The target is nitrogen regulatory protein P-II from Alphaproteobacteria.

Target sequence: MTDTGYRKIEILLDAPLVPRLVDIARQAGITGYTIFPTLGGAGQGGLWSEDLVAGADTKVLFWTVVSLDKAAALQDAVEPLLTAYGMVWVATAADVLRPGRF

Starting minibinder sequence: SNRPLTREELIAALEKVLERLENGEDPDLQVTVAISKDGKDGGLEVKGDDFELDNVPLSQISNALNDFVQNAEDAREVIEIIREMQ

Folding the sequences together gives this model.
Amino acid sequence: MTDTGYRKIEILLDAPLVPRLVDIARQAGITGYTIFPTLGGAGQGGLWSEDLVAGADTKVLFWTVVSLDKAAALQDAVEPLLTAYGMVWVATAADVLRPGRF
Amino acid sequence: SNRPLTREELIAALEKVLERLENGEDPDLQVTVAISKDGKDGGLEVKGDDFELDNVPLSQISNALNDFVQNAEDAREVIEIIREMQ
Repeated sequence: MTDTGYRKIEILLDAPLVPRLVDIARQAGITGYTIFPTLGGAGQGGLWSEDLVAGADTKVLFWTVVSLDKAAALQDAVEPLLTAYGMVWVATAADVLRPGRF
Repeated sequence: SNRPLTREELIAALEKVLERLENGEDPDLQVTVAISKDGKDGGLEVKGDDFELDNVPLSQISNALNDFVQNAEDAREVIEIIREMQ
């Protein structure tokens, strides 16, 4: 499998933290992203569900595809938040339709 | 149903996105696009409250080529590339 130099980055986080994550992503040069709602799940803090969760307990998925340089910059910038707020970071190899646009 | 879009269905959805971007009806409209490398399975996620297109979860697209459509130029380029896929 050939690494094309892009990463799909998924970050699970509490919904109130989204504005902060978006600002960090923008500072890393990331302009395209999608925020997905989640129906619920389980983690170290137990279960959560969208139906009865207060805003601070609602989790969303930040989703983006970026170049390796931007992925590294985002990872460095969010690392303190990962430990402080229990965000979950997953990065996988990705392919893009228009190279050079990420 | 939550099945992948065909290439033709994805193009038709992107043409609706292009029309709205050109008309200025949703100036902040953003779309996330995926299409399998063989061009057969498409996915589209729309950021907006009053959009009439069906979303297809991007996770359903295997071996995806990904992109974001944020303006009319993006939409035109992406549509053209997808049309030329074999």

All structures and outcomes here are computed predictions, not experimental measurements.

## Mutant 1: L65->W

L65, on the binder's third strand, rests against target V96 and L97. Is the L65->W mutant predicted to bind worse than the starting design?

Yes, it is predicted to be worse, and the starting design stays. The mutant has no reliably modelled position on the target. Tryptophan is hydrophobic like leucine, but its rigid double ring may be too bulky here.

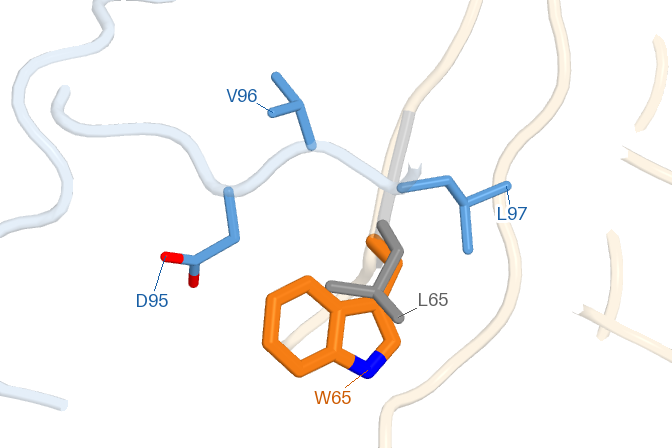
L65->W beside target D95, V96 and L97, with the old side chain gray, the new one orange and target residues blue. In every panel, a dashed line is a polar contact in that particular model; the text counts only contacts that most of the models share.

## Mutant 2: D67->S

Binder D67, also on the third strand, touches target L97, R98 and F102, forming a salt bridge with R98 and a hydrogen bond to its backbone. Does D67->S bring stronger predicted binding than the best design so far?

No, predicted binding weakens sharply, and the binder's placement becomes uncertain. Serine is shorter and uncharged, so losing the salt bridge is a likely cause.

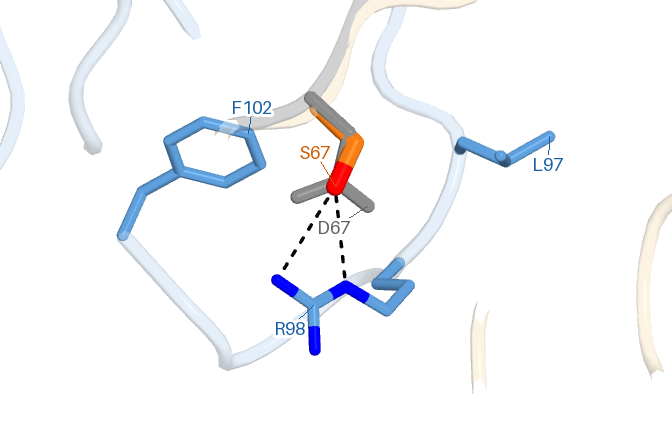
D67->S with target L97, R98 and F102.

## Mutant 3: L58->K + D67->N

Binder loop residue L58 lies against target W63, while binder D67 pairs with target R98. Is L58->K + D67->N modelled as a stronger or weaker binder than the best design so far?

Much weaker in the model, with no dependable bound arrangement. Asparagine keeps aspartate's shape without its charge, and lysine puts a charge into a hydrophobic contact. Either could be responsible.

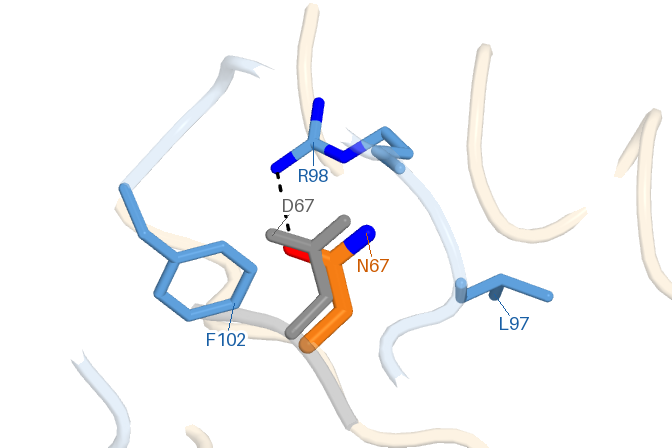
D67->N with target L97, R98 and F102.

## Mutant 4: N66->E

Binder N66, on the third strand, contacts target W63 and V65. Its backbone hydrogen-bonds to those of target D95 and L97, and its side chain also bonds to the D95 backbone. Against the best design so far, should N66->E be tagged better, worse or a tie?

Worse, by prediction, and its contacts cannot be assigned with confidence. Glutamate's charged side chain cannot donate a hydrogen bond and probably sits poorly beside these nonpolar residues.

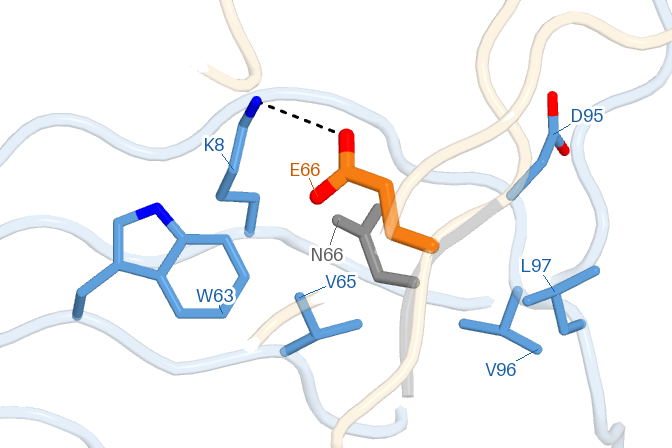
N66->E among target K8, W63, V65, D95 and L97.

## Mutant 5: I35->V

Binder I35, on the first strand, only grazes target L97. Is I35->V worth synthesizing if the goal is tighter binding?

Probably not; predicted binding looks unchanged, and the mutation is not kept. Valine brushes target L97 just as lightly, which suggests that the missing methyl group adds little to the interface.

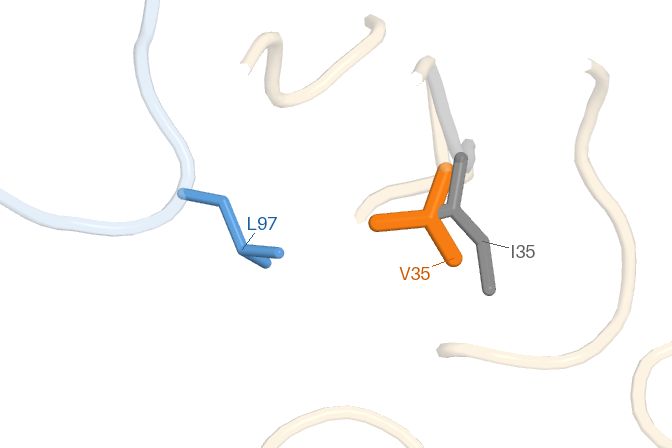
Binder I35->V near target L97.

## Mutant 6: L65->I + D67->H

Binder L65 meets target V96 and L97, and binder D67 holds target R98. Is L65->I + D67->H expected to bind worse than the best design so far?

Yes, it is expected to be far worse, and no convincing complex emerges. Histidine removes the negative charge, as serine did, which might be enough to explain the drop. Isoleucine's share cannot be separated out.

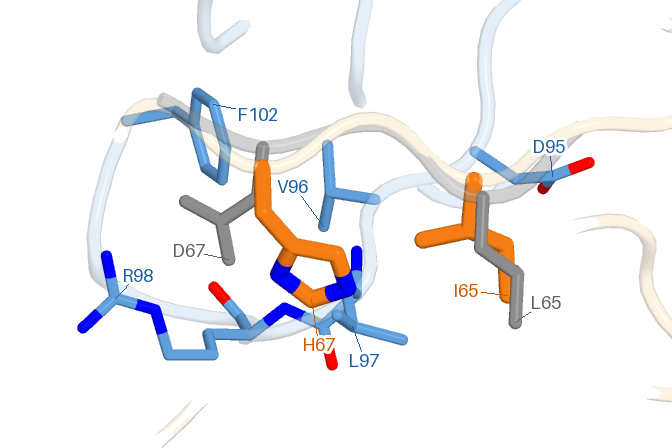
L65->I + D67->H laid onto the earlier design's pose, with target V96, L97, R98 and F102.

## Mutant 7: L65->V

Binder L65 makes a hydrophobic contact with the target loop at V96 and L97. Does L65->V give stronger computed binding than the best design so far?

No, computed binding weakens, and the mutant cannot be placed reliably. Valine is shorter and branches closer to the backbone, so it may not reach as well. Since tryptophan also loses, the site seems to prefer leucine's particular size and shape.

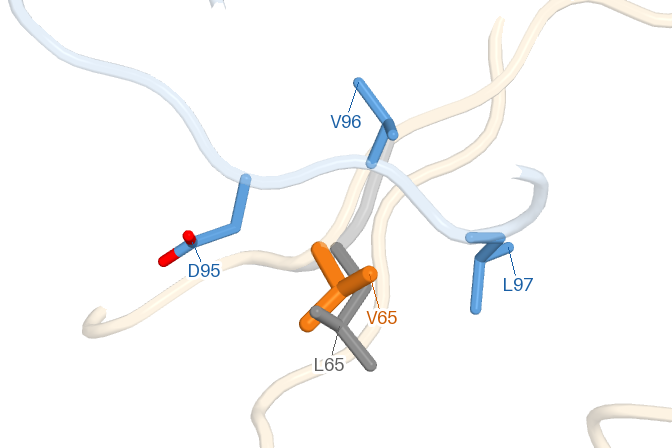
L65->V beside target D95, V96 and L97.

## Mutant 8: N66->K + V78->I

Binder N66 sits against target W63 and V65, while V78, on the binder's second helix, touches target L97 and R98. Is N66->K + V78->I a stronger or weaker binder than the best design so far?

Weaker, the prediction says, leaving the bound geometry unresolved. Together with the glutamate result, this hints that position 66 dislikes either charge, although the larger isoleucine could also crowd the helix contact.

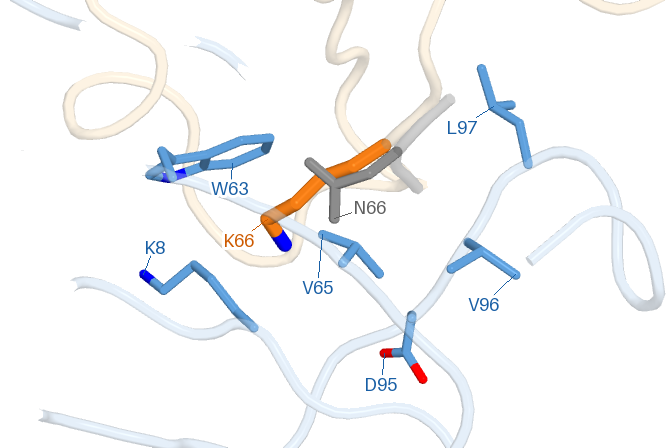
N66->K among target K8, W63, V65, D95 and L97.

## Mutant 9: F68->Y + E77->D

Binder F68, on the third strand, nestles among target G32, Y33, W63 and F102. E77, on the binder's second helix, forms salt bridges with target R98 and R101. Is F68->Y + E77->D worth making for tighter binding?

No, it is predicted to bind worse, with no trustworthy placement, so the starting design still leads. Tyrosine's hydroxyl may be hard to accommodate in this aromatic patch, or the shorter aspartate may reach the arginines less easily.

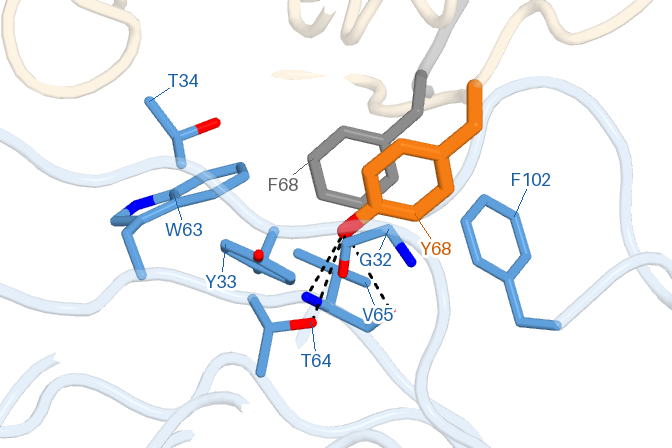
F68->Y with target G32, Y33, W63 and F102.

## Mutant 10: N66->F

Binder N66 places a polar amide against target W63 and V65 and hydrogen-bonds to the backbone of target D95. Is N66->F predicted to bind worse than the best design so far?

No, it is predicted to be better, and the mutation is carried forward. F66 gives up the side-chain hydrogen bond but keeps the backbone pairing with target D95 and L97. It touches target K8 as well as W63 and V65. An uncharged aromatic ring probably covers this largely nonpolar surface better than an amide or a charged group does.

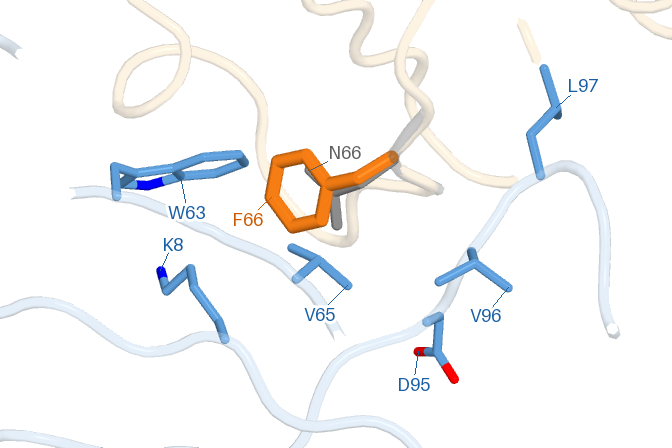
N66->F among target K8, W63, V65, D95 and L97.

## Mutant 11: Q30->R + E52->K

Binder Q30, on the first strand, skims target Y33, and binder loop residue E52 makes no lasting contact. Does Q30->R + E52->K strengthen predicted binding?

No; predicted binding roughly matches the best design so far, and the pair is not kept. Neither new side chain engages the target consistently, which may be why the shift toward positive charge matters so little.

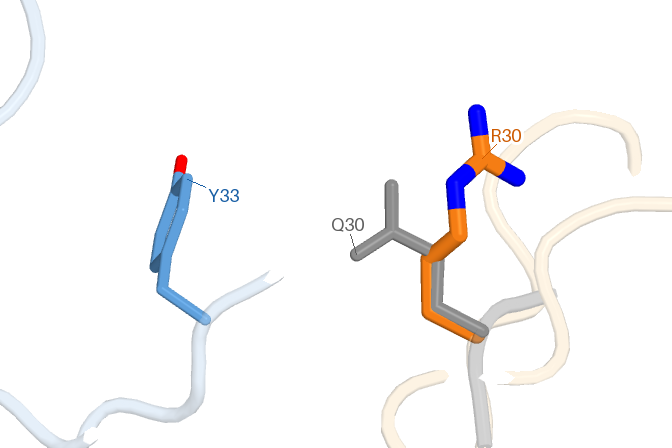
Q30->R near target Y33.

## Mutant 12: F66->Q + F68->Q

Binder F66 and F68 both lean on target W63. The first also reaches target K8 and V65, and the second target G32, Y33, T64 and F102. Is F66->Q + F68->Q a stronger or weaker binder than the best design so far?

Far weaker, as modelled, with no clear binding position. Replacing both rings with flexible polar side chains probably strips away much of the hydrophobic packing, though the cost of each mutation is unknown.

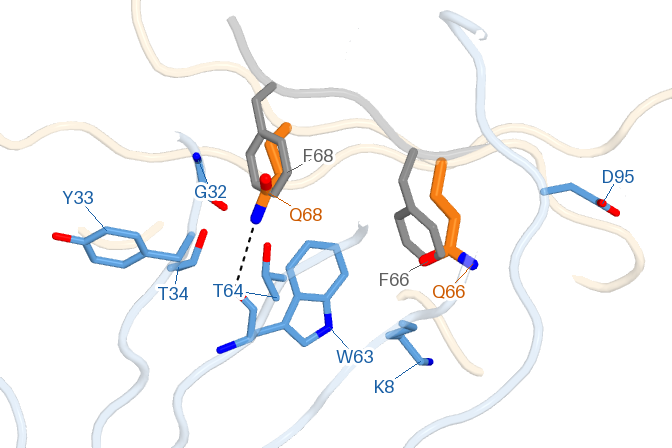
F66->Q + F68->Q with target K8, G32, Y33, W63 and T64.

## Mutant 13: Q30->R + E45->W + K47->D

On the binder's second strand, E45 lies against target F36. Binder K47, on the same strand, and Q30 make only glancing contact with target Y33. Against the best design so far, is Q30->R + E45->W + K47->D better, worse or a tie?

Better, by prediction, and all three mutations are carried forward. Binder R30 now rests on target Y33, W45 covers target T34 and F36, and D47 lightly touches target I35. Tryptophan's broad face on this target strand is a plausible source of the gain, especially as Q30->R brought none alongside E52->K, but no mutant isolates it.

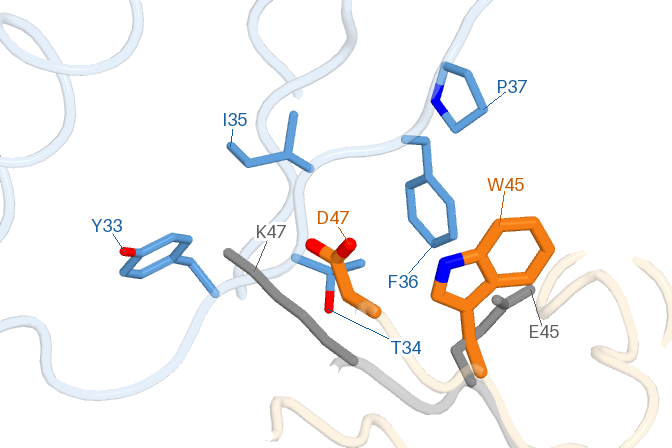
E45->W + K47->D with target Y33, T34, I35 and F36.

## Mutant 14: L65->K + D67->R

Binder L65 now lies along target D95, V96 and L97, and binder D67 still pairs with target R98. Is L65->K + D67->R worth synthesizing for tighter binding?

No, it is expected to bind far worse than the best design so far, and its modelled placement is unreliable. Arginine probably turns attraction to target R98 into repulsion, while lysine brings a charge to a mostly hydrophobic contact.

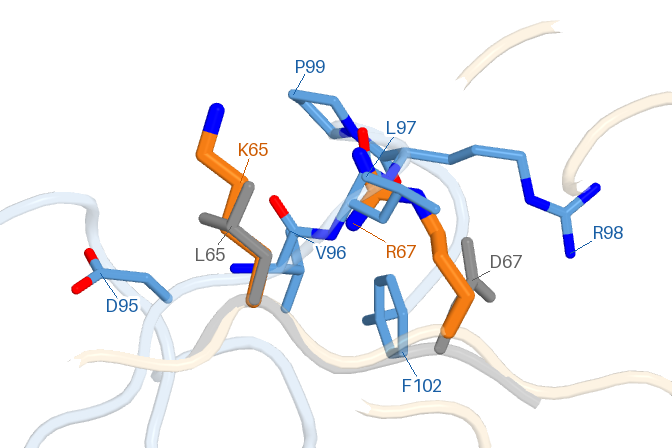
L65->K + D67->R laid onto the earlier design's pose, with target D95, V96, L97, R98 and F102.

## Mutant 15: L21->Y + N71->T

Neither L21, on the binder's first helix, nor N71, in a binder loop, keeps contact with the target. Is L21->Y + N71->T computed to bind worse than the best design so far?

No, it is computed to be better, and both mutations are carried forward. The new residues also lack steady target contacts, so the interface does not explain the gain. An effect on the binder's own fold is possible.

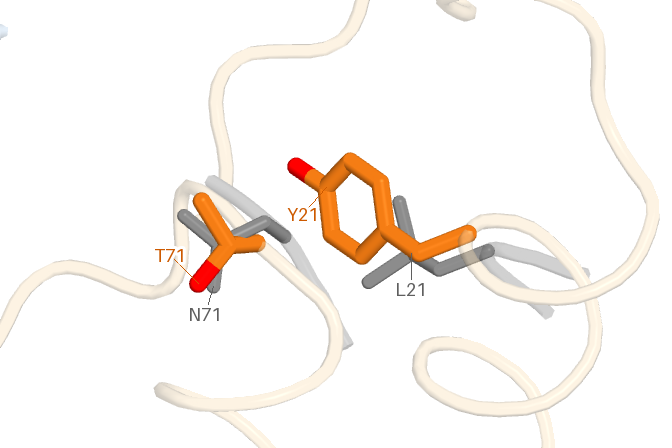
L21->Y + N71->T, with no target residue close enough to be drawn.

## Mutant 16: T32->E + E77->R + I82->M

Binder T32, on the first strand, hydrogen-bonds to target T34 and touches target W63. On the binder's second helix, E77 pairs with target R98 and R101, and I82 meets target L97. Does T32->E + E77->R + I82->M bring stronger binding than the best design so far?

No, predicted binding falls steeply, and no well-defined complex results. The charge reversal may repel both target arginines, glutamate may spoil threonine's close fit, and methionine may pack differently. The loss cannot be pinned on any one of them.

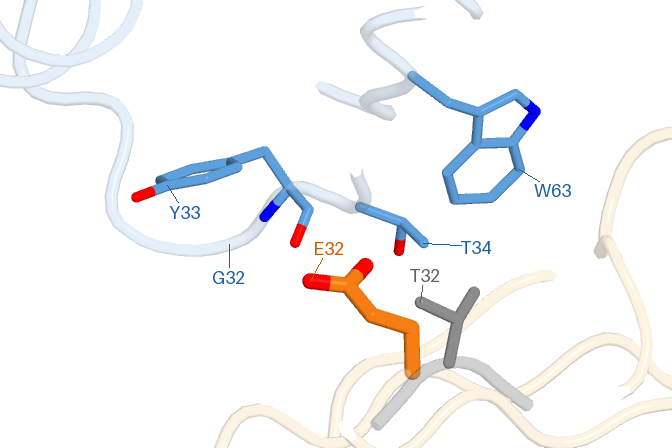
T32->E with target G32, Y33, T34 and W63.

## Mutant 17: D67->V + F68->L

Binder D67 holds target R98, while binder F68 contacts target G32, Y33, W63, T64, V65 and F102. Is D67->V + F68->L a stronger or weaker binder than the best design so far?

Much weaker, according to the prediction, with its position on the target in doubt. Valine cannot form the salt bridge, and leucine, though hydrophobic, may fill the aromatic patch less well than a flat ring.

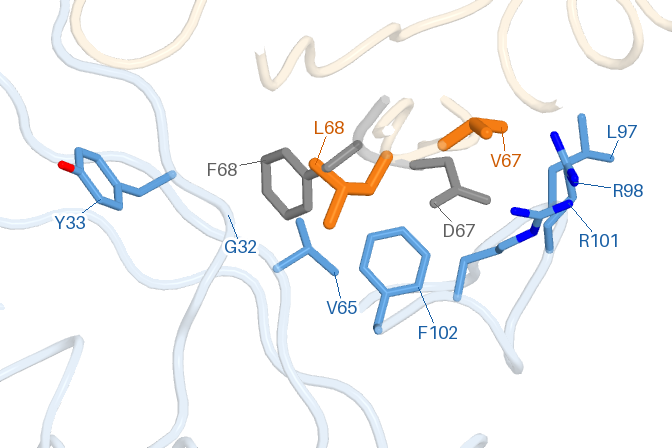
D67->V + F68->L with target G32, Y33, V65, L97, R98 and F102.

## Mutant 18: D47->H + D67->Q + F68->W

In the best design so far, binder D47 hydrogen-bonds to the backbone of target I35. Binder D67 pairs with target R98, and binder F68 sits among target Y33, W63 and F102. Which tag fits D47->H + D67->Q + F68->W: better, worse or tie?

Worse, by a wide predicted margin, and the new contacts cannot be read reliably. Losing the charge at position 67 is again a likely contributor. Tryptophan may also overfill its site, and histidine may disturb the bond to target I35.

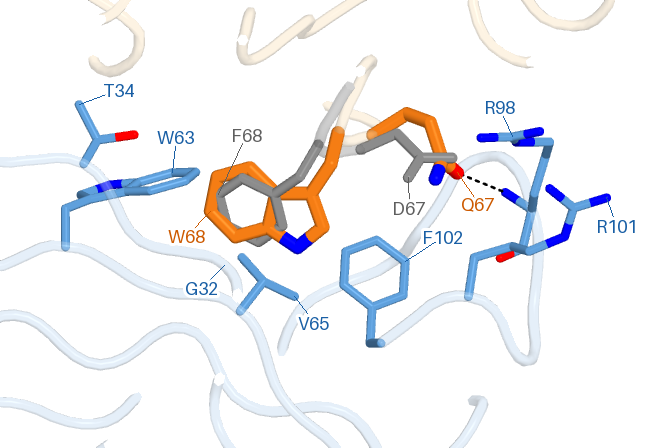
D67->Q + F68->W with target G32, W63, V65, R98 and F102.

## The final design and what the target wants

The best design overall is mutant 15, which carries L21->Y + Q30->R + E45->W + K47->D + N66->F + N71->T. It is predicted to bind far better than the starting design, and its interface is modelled with confidence.

Final sequence: SNRPLTREELIAALEKVLERYENGEDPDLRVTVAISKDGKDGGLWVDGDDFELDNVPLSQISNALFDFVQTAEDAREVIEIIREMQ

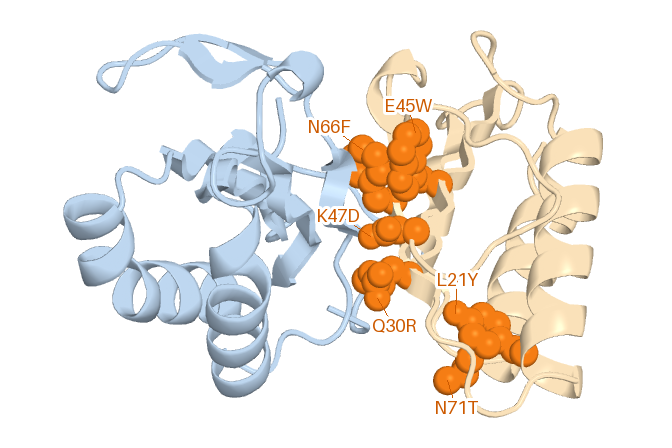
The whole final complex, with the target pale blue, the binder pale orange and side chains that differ from the start shown as orange spheres.

The predictions favor an interface built on the binder's third strand, whose backbone pairs with target D95 and L97. Along it, they favor leucine at 65 against target V96 and L97, phenylalanines at 66 and 68 around target W63, and aspartate at 67 to hold target R98. Every mutant lacking D67 fares far worse, including the single serine mutation. The case for F68 is less direct, because it only changes alongside other residues.

Around this strand, the favored design keeps binder D74 and E77 facing target R98 and R101, hydrophobic V78, I81 and I82 against target L97, and binder T32 bonded to target T34. Binder R30, W45 and D47 help as a group along target Y33 to F36, while binder Y21 and T71 help as a pair without steady contact.

The predictions argue against removing the negative charge at binder position 67, putting a much larger or a smaller side chain at 65, introducing a charge at 66, or trading the two phenylalanines for polar residues.